# Reading a Cupin Surface Through a Nanobody's Loops

## The surface under the binder

What does the binder cover? It covers a patch of strands and neighboring loops on a cupin domain-containing protein from Clostridia; the sequence shown may be one domain of it. The binder is a nanobody, a single antibody domain that reaches its target mostly through three loops, CDR1 to CDR3. Everything said here about structure and binding comes from computational prediction, not from measurement.

Target sequence: MIRRKDELTKVVGPIEGGKGNITRELLIEGDELKNQAKVFAKLSVPVGGSVGLHEHNKDYEVYYILSGKGEVLDGDKIVQVNEGDVVYAINTKHYIENIGDEELVFLAVIINL

Starting binder sequence: QVQLVESGGGLVQPGGSLRLSCAASGFTFSRFMMNWYRQVPGQGLEWVTSILRFGGTNYADSVKGRFTVSRDNPKSTVSLQMNSLKPEDTGVYYCMALGQPSDGGEHWGQGTQVTVSS

Here is the predicted structure of the unmutated complex.
Amino acid sequence: MIRRKDELTKVVGPIEGGKGNITRELLIEGDELKNQAKVFAKLSVPVGGSVGLHEHNKDYEVYYILSGKGEVLDGDKIVQVNEGDVVYAINTKHYIENIGDEELVFLAVIINL
Amino acid sequence: QVQLVESGGGLVQPGGSLRLSCAASGFTFSRFMMNWYRQVPGQGLEWVTSILRFGGTNYADSVKGRFTVSRDNPKSTVSLQMNSLKPEDTGVYYCMALGQPSDGGEHWGQGTQVTVSS
Repeated sequence: MIRRKDELTKVVGPIEGGKGNITRELLIEGDELKNQAKVFAKLSVPVGGSVGLHEHNKDYEVYYILSGKGEVLDGDKIVQVNEGDVVYAINTKHYIENIGDEELVFLAVIINL
Repeated sequence: QVQLVESGGGLVQPGGSLRLSCAASGFTFSRFMMNWYRQVPGQGLEWVTSILRFGGTNYADSVKGRFTVSRDNPKSTVSLQMNSLKPEDTGVYYCMALGQPSDGGEHWGQGTQVTVSS
């Protein structure tokens, strides 16, 4: 099965108390996730927008940065992330905020434990 | 010299309201995530709320719907509006700024006392 980019389901809105409307393009969804993942999506964060501070307890989250400049909480430290960087969050609170002047775009995957 | 100065604490009856303020100086406030913590008597330090550089917020479950955090970057202040206060909200409230290590990392205020009692 091939899904074309113009056929992707889009969900637009704030995430986890963050600022701005985040566009989630669902790459796979529903039964395609095989109960192994909660999210497999491409996220687009407007300038000054964010995915709010949240925690993973029975899953983990990976971001792969496709473009833009982000700021994340990594443990107890604030860190800048750029294109090609990977964010891995398990058993911790984290967020991502667009600190650049263009859209921040990344893959987001939440895997069940 | 880096300073965070909390104010607005005091004695209030259950069900009452208080507004805390934290004034920042000596660092680039707009580059920092701001946090409120509290120390409840006989307990450790408890996270209350955070506000991101551009305004995203989150709250501890015990305060959701009652507390509202806000920031004013031009004035270098963060505020905590506390409504429907309960005796279990009694404690010392601390403002904390968290930024990248190159911007100074972590800064704490000295705290302000909140007492909720009849």

Residues are numbered sequentially along each chain.

What does the patch offer? It has greasy side chains (Leu53, Ile78, Tyr95, Ile99), acidic ones (Glu71, Glu97) and a basic one (Lys93). In the starting model, the binder's CDR2 covers most of this. Its Leu52 lies against the target's Tyr95 and Glu97, Arg53 forms a salt bridge with Glu71, and Phe54 sits among Gly48, Glu97 and Ile99. CDR3 adds Leu98 and Gln100 near Ile78, while Met33 and Trp47 both touch Leu53.

## Where CDR3 meets Glu71 and Ile78

Would one anticipate the variant with p.Gly99Ala and p.Gln100Arg to bind the target less well than the running best, here the starting design? Yes, the predicted binding is much weaker, and the start stands. In it, Gln100 hydrogen-bonds to the target's Glu71 and rests on Ile78, which Gly99 only grazes. The variant has no reliably modelled placement, so its contacts can't explain the loss, and neither swap can be blamed alone.

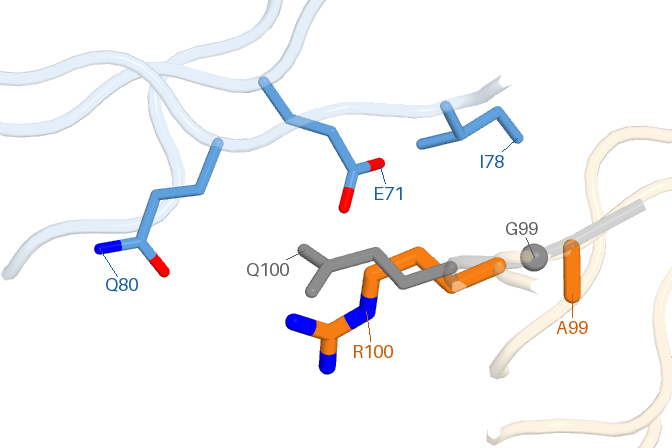
Close-up of p.Gln100Arg and p.Gly99Ala, with old side chains gray, new ones orange, and the target's Glu71, Ile78 and Gln80 blue. Only one of the repeated predictions is pictured each time, with dashes for its possible hydrogen bonds; the text follows the consensus of the predictions, so the two can differ.

## The Leu53 edge and its neighbors

Does p.Asn58Gly leave the binding affinity of the binder intact? No, predicted affinity increases, and Gly58 joins the running best. Asn58, in CDR2, had hydrogen-bonded to the backbone of the target's Leu53 and rested on that residue; Gly58 scarcely meets it. The contacts alone would suggest a loss, so they don't explain the gain. Perhaps the smaller residue simply fits better here.

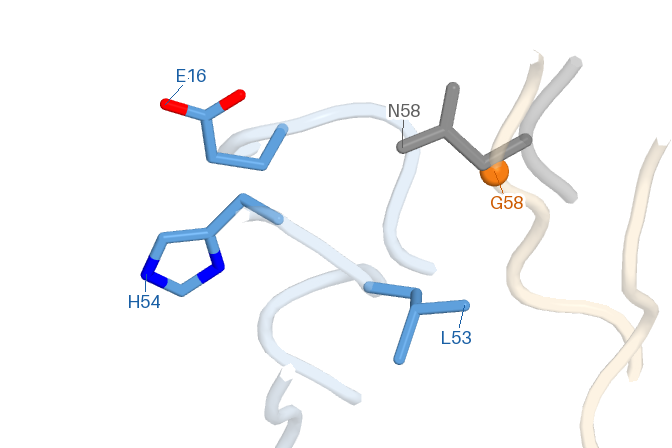
Close-up of p.Asn58Gly with the target's Glu16, Leu53 and His54.

Is p.Gln100Arg, now on its own, likely to be harmful to binding? No, it is predicted to be neutral, and the running best keeps Gln100. Arginine exchanges the hydrogen bond to the target's Glu71 for a salt bridge and still lies on Ile78. Opposite charges suit each other, which may be why the swap is tolerated. That turns suspicion for the first round toward Ala99 or the pairing, though position 58 has changed since then.

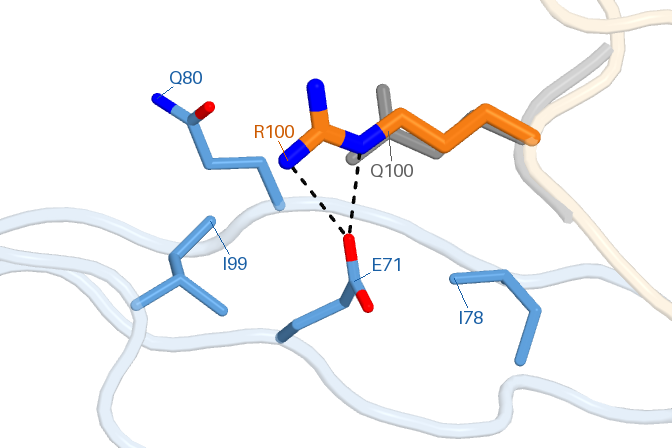
Close-up of p.Gln100Arg with the target's Glu71, Ile78, Gln80 and Ile99.

Would one anticipate the p.Leu52Tyr variant to bind the target less well than the running best? Yes, the predicted binding is much weaker, so Leu52 stays. This CDR2 leucine rests against the target's Tyr95 and Glu97. With tyrosine, the model finds no dependable arrangement, leaving no new contacts to interpret. The larger, more polar side chain may not suit the space leucine fills.

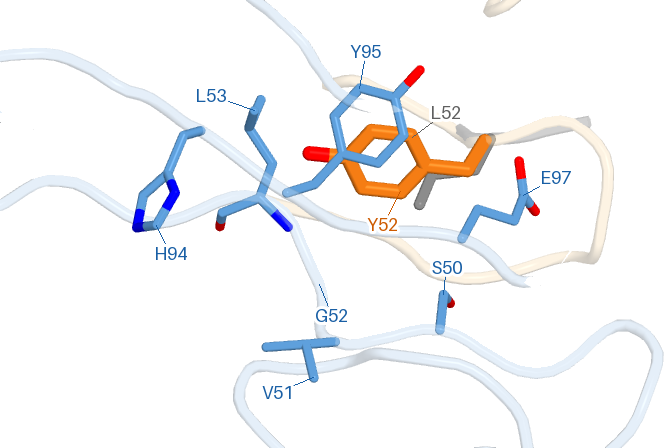
Close-up of p.Leu52Tyr, laid onto the earlier design's pose, with the target's Ser50, Val51, Gly52, Leu53, His94, Tyr95 and Glu97.

Does the pair p.Thr57Ser and p.Gly99Ser leave the binding affinity of the binder intact? Yes, predicted affinity is about the same, and neither swap is carried forward. Position 57, in CDR2, meets the target's Gly17 backbone to backbone, and serine keeps that hydrogen bond. In CDR3, Ser99 makes the same glancing contact with Ile78 as Gly99 did. With both sets of contacts unchanged, a level result is unsurprising.

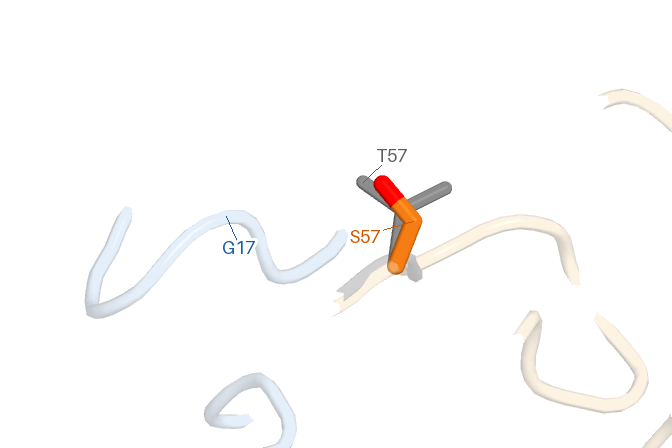
Close-up of p.Thr57Ser with the target's Gly17.

Is the pair p.Thr57Ala and p.Gln100Arg likely to be harmful to binding? No, it is predicted to be neutral, and the running best is unchanged. Ala57 retains the backbone bond to the target's Gly17. Arg100 again pairs with Glu71 and lies on Ile78, this time adding a hydrogen bond to Gln80. That extra bond brings no predicted gain, and the contacts don't say why.

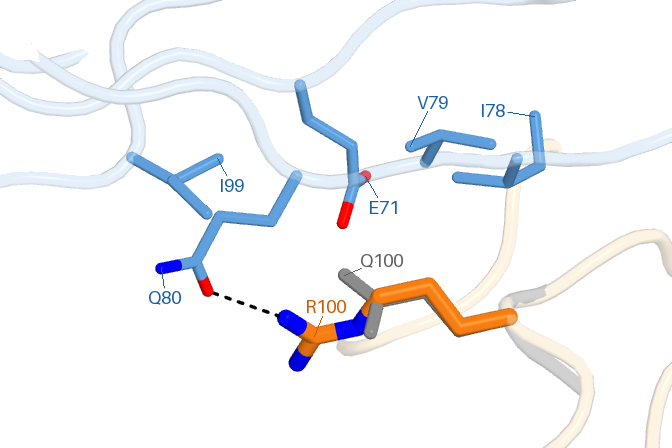
Close-up of p.Gln100Arg with the target's Glu71, Ile78, Val79, Gln80 and Ile99.

## Position 54, between Gly48 and Ile99

Would one anticipate the variant with p.Phe54Met and p.Leu98Tyr to bind the target less well than the running best? Yes, the predicted binding is much weaker, and both original residues stay. Phe54, in CDR2, sits against the target's Gly48, Glu97 and Ile99, while its backbone bonds to Lys19 and Glu97. Leu98, in CDR3, rests on Asp76 and Ile78. The variant's placement is too uncertain to read, so the two swaps can't be told apart.

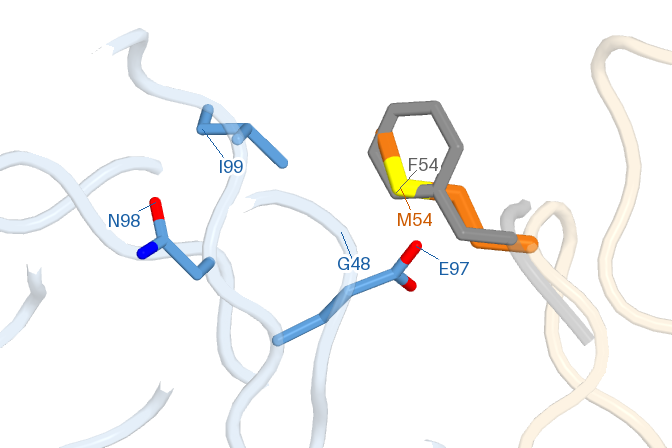
Close-up of p.Phe54Met with the target's Gly48, Glu97, Asn98 and Ile99.

Does the pair p.Phe54Gly and p.Thr57Ser leave the binding affinity of the binder intact? No, predicted affinity drops sharply, and the running best stands. Gly54 keeps the backbone bonds to the target's Lys19 and Glu97 but loses all the side-chain packing. Ser57 still bonds to Gly17, while the binder's Gln100 loses its bond to Glu71. Since Ser57 was tolerated in an earlier pair, the missing phenyl ring is the likelier cause.

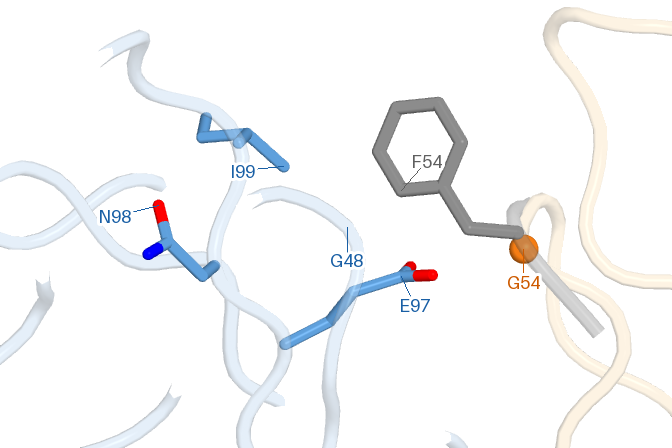
Close-up of p.Phe54Gly with the target's Gly48, Glu97, Asn98 and Ile99.

Is p.Phe54Leu, a greasy-for-greasy swap, likely to be harmful to binding? Yes, it is predicted to be very harmful, and Phe54 remains. Leu54 holds the backbone bonds and still touches the target's Gly48 and Glu97, but no longer Ile99. The binder's Gln100 again loses Glu71. New contacts from the binder's Tyr37 to Lys93 and Trp47 to Glu55 don't compensate in the prediction. Leucine is probably too small to replace the aromatic ring.

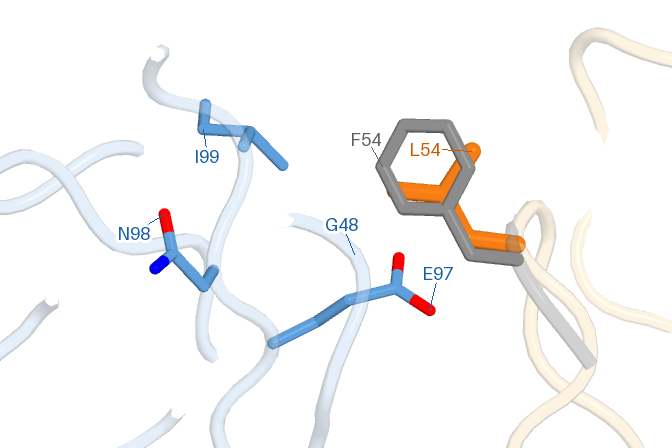
Close-up of p.Phe54Leu with the target's Gly48, Glu97, Asn98 and Ile99.

## From the Gly17 edge to Asp76

Would one anticipate the variant with p.Thr57Gln and p.Gly58Ser to bind the target less well than the running best? No, the predicted binding is better, and both swaps are carried forward. Gln57 keeps the backbone bond to the target's Gly17. Ser58 restores what Gly58 lacked: a hydrogen bond to the backbone of Leu53, and packing against that residue. Serine's small, polar side chain may help, but the swaps came together, so the credit can't be divided.

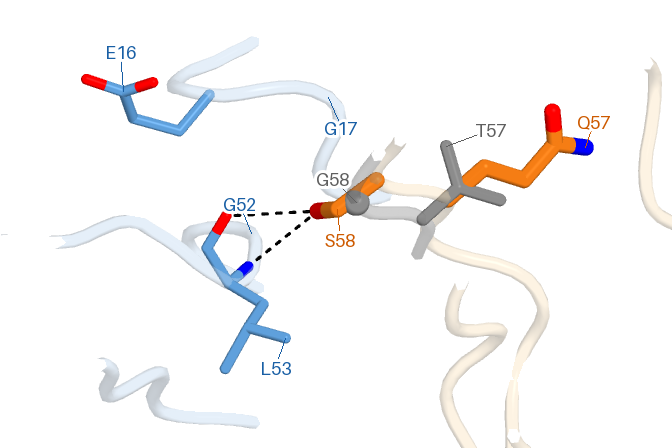
Close-up of p.Thr57Gln and p.Gly58Ser with the target's Glu16, Gly17, Gly52 and Leu53.

Does p.Glu106Lys leave the binding affinity of the binder intact? No, predicted affinity increases, and Lys106 enters the running best. Glu106, toward the end of CDR3, had no steady contact with the target. Lys106 lightly touches Asp76. The contact is slim, but replacing a negative charge with a positive one near an acidic residue is a plausible reason for the gain.

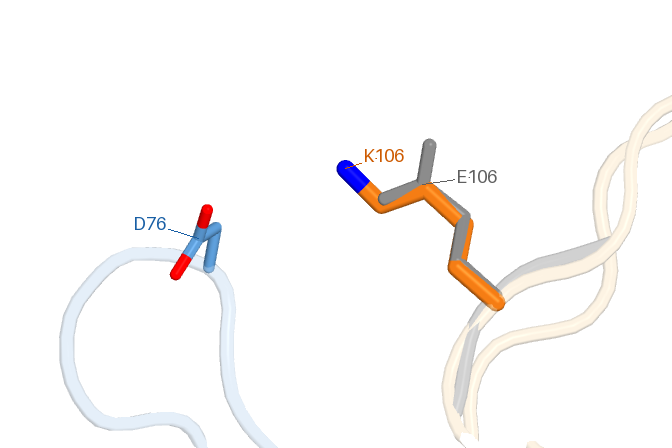
Close-up of p.Glu106Lys with the target's Asp76.

## The middle of CDR2, facing Tyr95 and Glu71

Is p.Leu52Phe likely to be harmful to binding? Yes, it is predicted to be harmful, so Leu52 stays. Phe52 still lies on the target's Tyr95 and gains Ser50, Gly52 and Leu53, but it gives up Glu97, and the binder's Met33 loses Leu53. More contacts at one position don't mean a better fit overall; the bulkier ring may displace its neighbors.

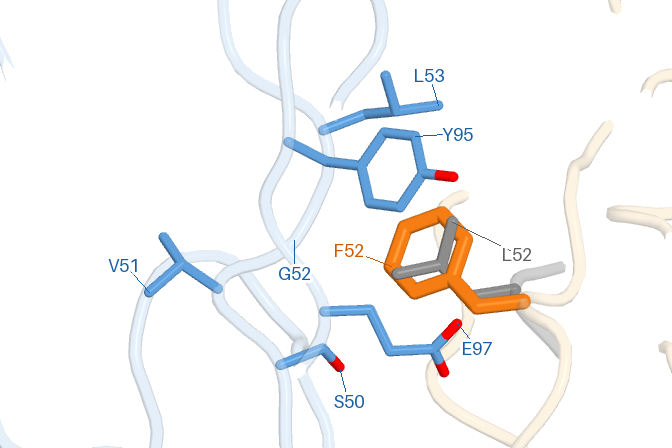
Close-up of p.Leu52Phe with the target's Ser50, Val51, Gly52, Leu53, Tyr95 and Glu97.

Would one anticipate the p.Ser58Asp variant to bind the target less well than the running best? Yes, the predicted binding is much weaker, and Ser58 is kept. Asp58 gains a salt bridge with the target's Lys93 and still rests on Leu53, but loses the bond to Leu53's backbone. Elsewhere in the binder, Met33 loses Tyr95, Trp47 loses Leu53 and Gln57 loses Gly17. One new charge pair seems not to repay so many losses.

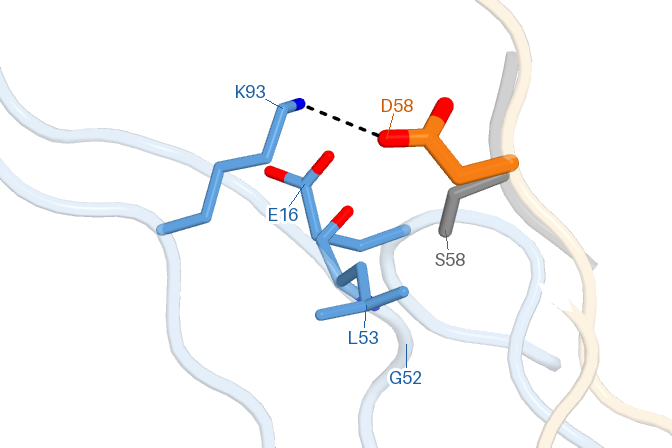
Close-up of p.Ser58Asp with the target's Glu16, Gly52, Leu53 and Lys93.

Does p.Leu52Thr leave the binding affinity of the binder intact? No, predicted affinity drops, and Leu52 stays once more. Thr52 still touches the target's Tyr95 and exchanges its packing on Glu97 for a hydrogen bond. The binder's Leu98 and Lys106 even gain contacts with Asp76, the latter a salt bridge. Threonine is smaller and more polar than leucine, so lost greasy surface may outweigh these additions.

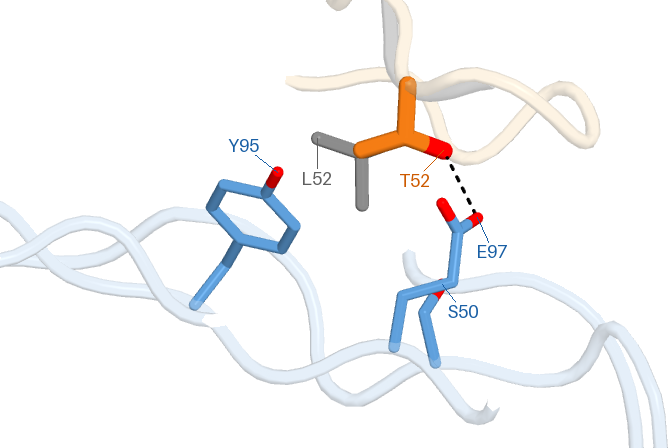
Close-up of p.Leu52Thr with the target's Ser50, Tyr95 and Glu97.

Is p.Arg53Asn likely to be harmful to binding? Yes, it is predicted to be very harmful, and Arg53 remains. This CDR2 arginine forms a salt bridge with the target's Glu71, rests on Glu97 and Ile99, and bonds to Glu97 through its backbone. Asparagine has no charge to offer Glu71, a probable cause of the loss, though the variant's own contacts can't be modelled with confidence.

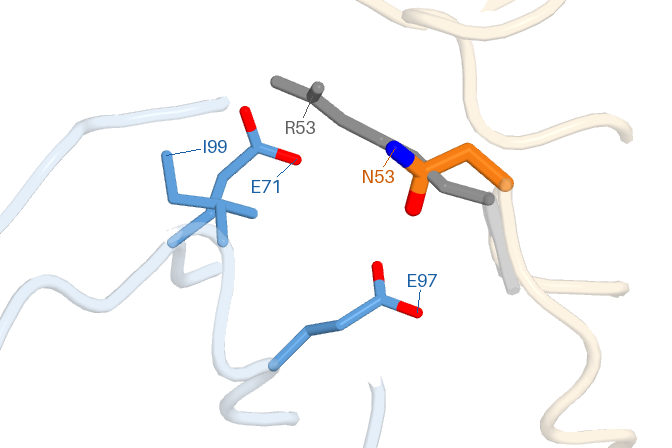
Close-up of p.Arg53Asn, laid onto the earlier design's pose, with the target's Glu71, Glu97 and Ile99.

Would one anticipate the variant with p.Arg53Asn and p.Gly99Tyr to bind the target less well than the running best? Yes, the predicted binding is much weaker, and the running best is unchanged. Asn53 is already predicted to be very damaging alone, and Tyr99 doesn't rescue it. Again no trustworthy placement emerges, so what tyrosine does near the target's Ile78 stays unknown.

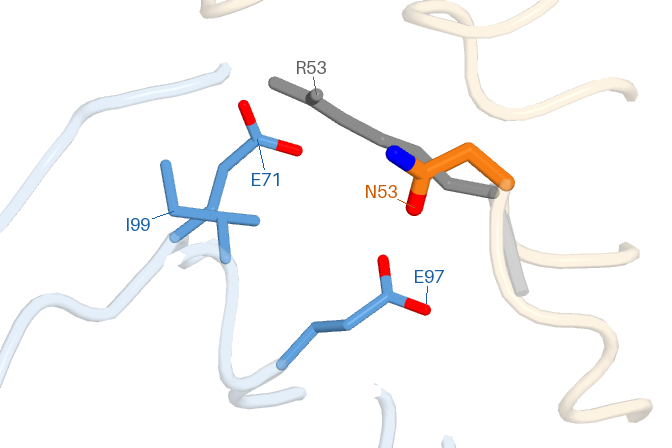
Close-up of p.Arg53Asn, laid onto the earlier design's pose, with the target's Glu71, Glu97 and Ile99.

Which design, then, is the overall best? It is the one completed by p.Glu106Lys, which also carries Gln57 and Ser58. It is predicted to bind far better than the start.

Final binder sequence: QVQLVESGGGLVQPGGSLRLSCAASGFTFSRFMMNWYRQVPGQGLEWVTSILRFGGQSYADSVKGRFTVSRDNPKSTVSLQMNSLKPEDTGVYYCMALGQPSDGGKHWGQGTQVTVSS

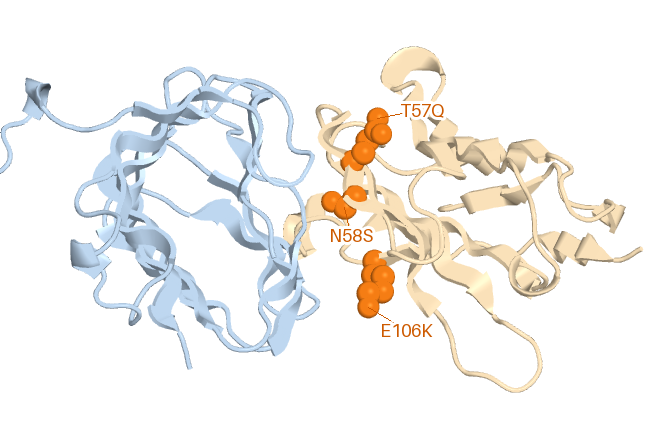
The whole final complex, with the target pale blue, the binder pale orange, and side chains that differ from the start as orange spheres.

## What this target wants from a binder

Which binder positions carry the interface? The predictions favor a CDR2 core of Leu52, Arg53 and Phe54. Position 52 wants a medium-sized, greasy side chain against the target's Tyr95 and Glu97; tyrosine, phenylalanine and threonine all look worse. Position 53 wants positive charge facing Glu71, though asparagine is the only alternative tried. Position 54 wants an aromatic ring reaching Ile99: leucine fails alone, while glycine and methionine fail in pairs.

And the edges? Position 58 favors something small and uncharged beside the target's Leu53. Glycine improves on asparagine, serine does well alongside Gln57, and aspartate is best avoided. Position 57 tolerates several side chains while its backbone holds Gly17, but glutamine's own share of the gain is unresolved. In CDR3, position 100 accepts glutamine or arginine facing Glu71, and position 106 favors lysine over glutamate near Asp76. Leu98 is worth keeping for now, since tyrosine was tried only beside Met54. Position 99 stays open: serine is tolerated in a pair, while alanine and tyrosine appear only in failing pairs.

What should a designer avoid? The predictions warn against trimming Phe54, removing the charge at 53, or judging a swap by its new contacts alone.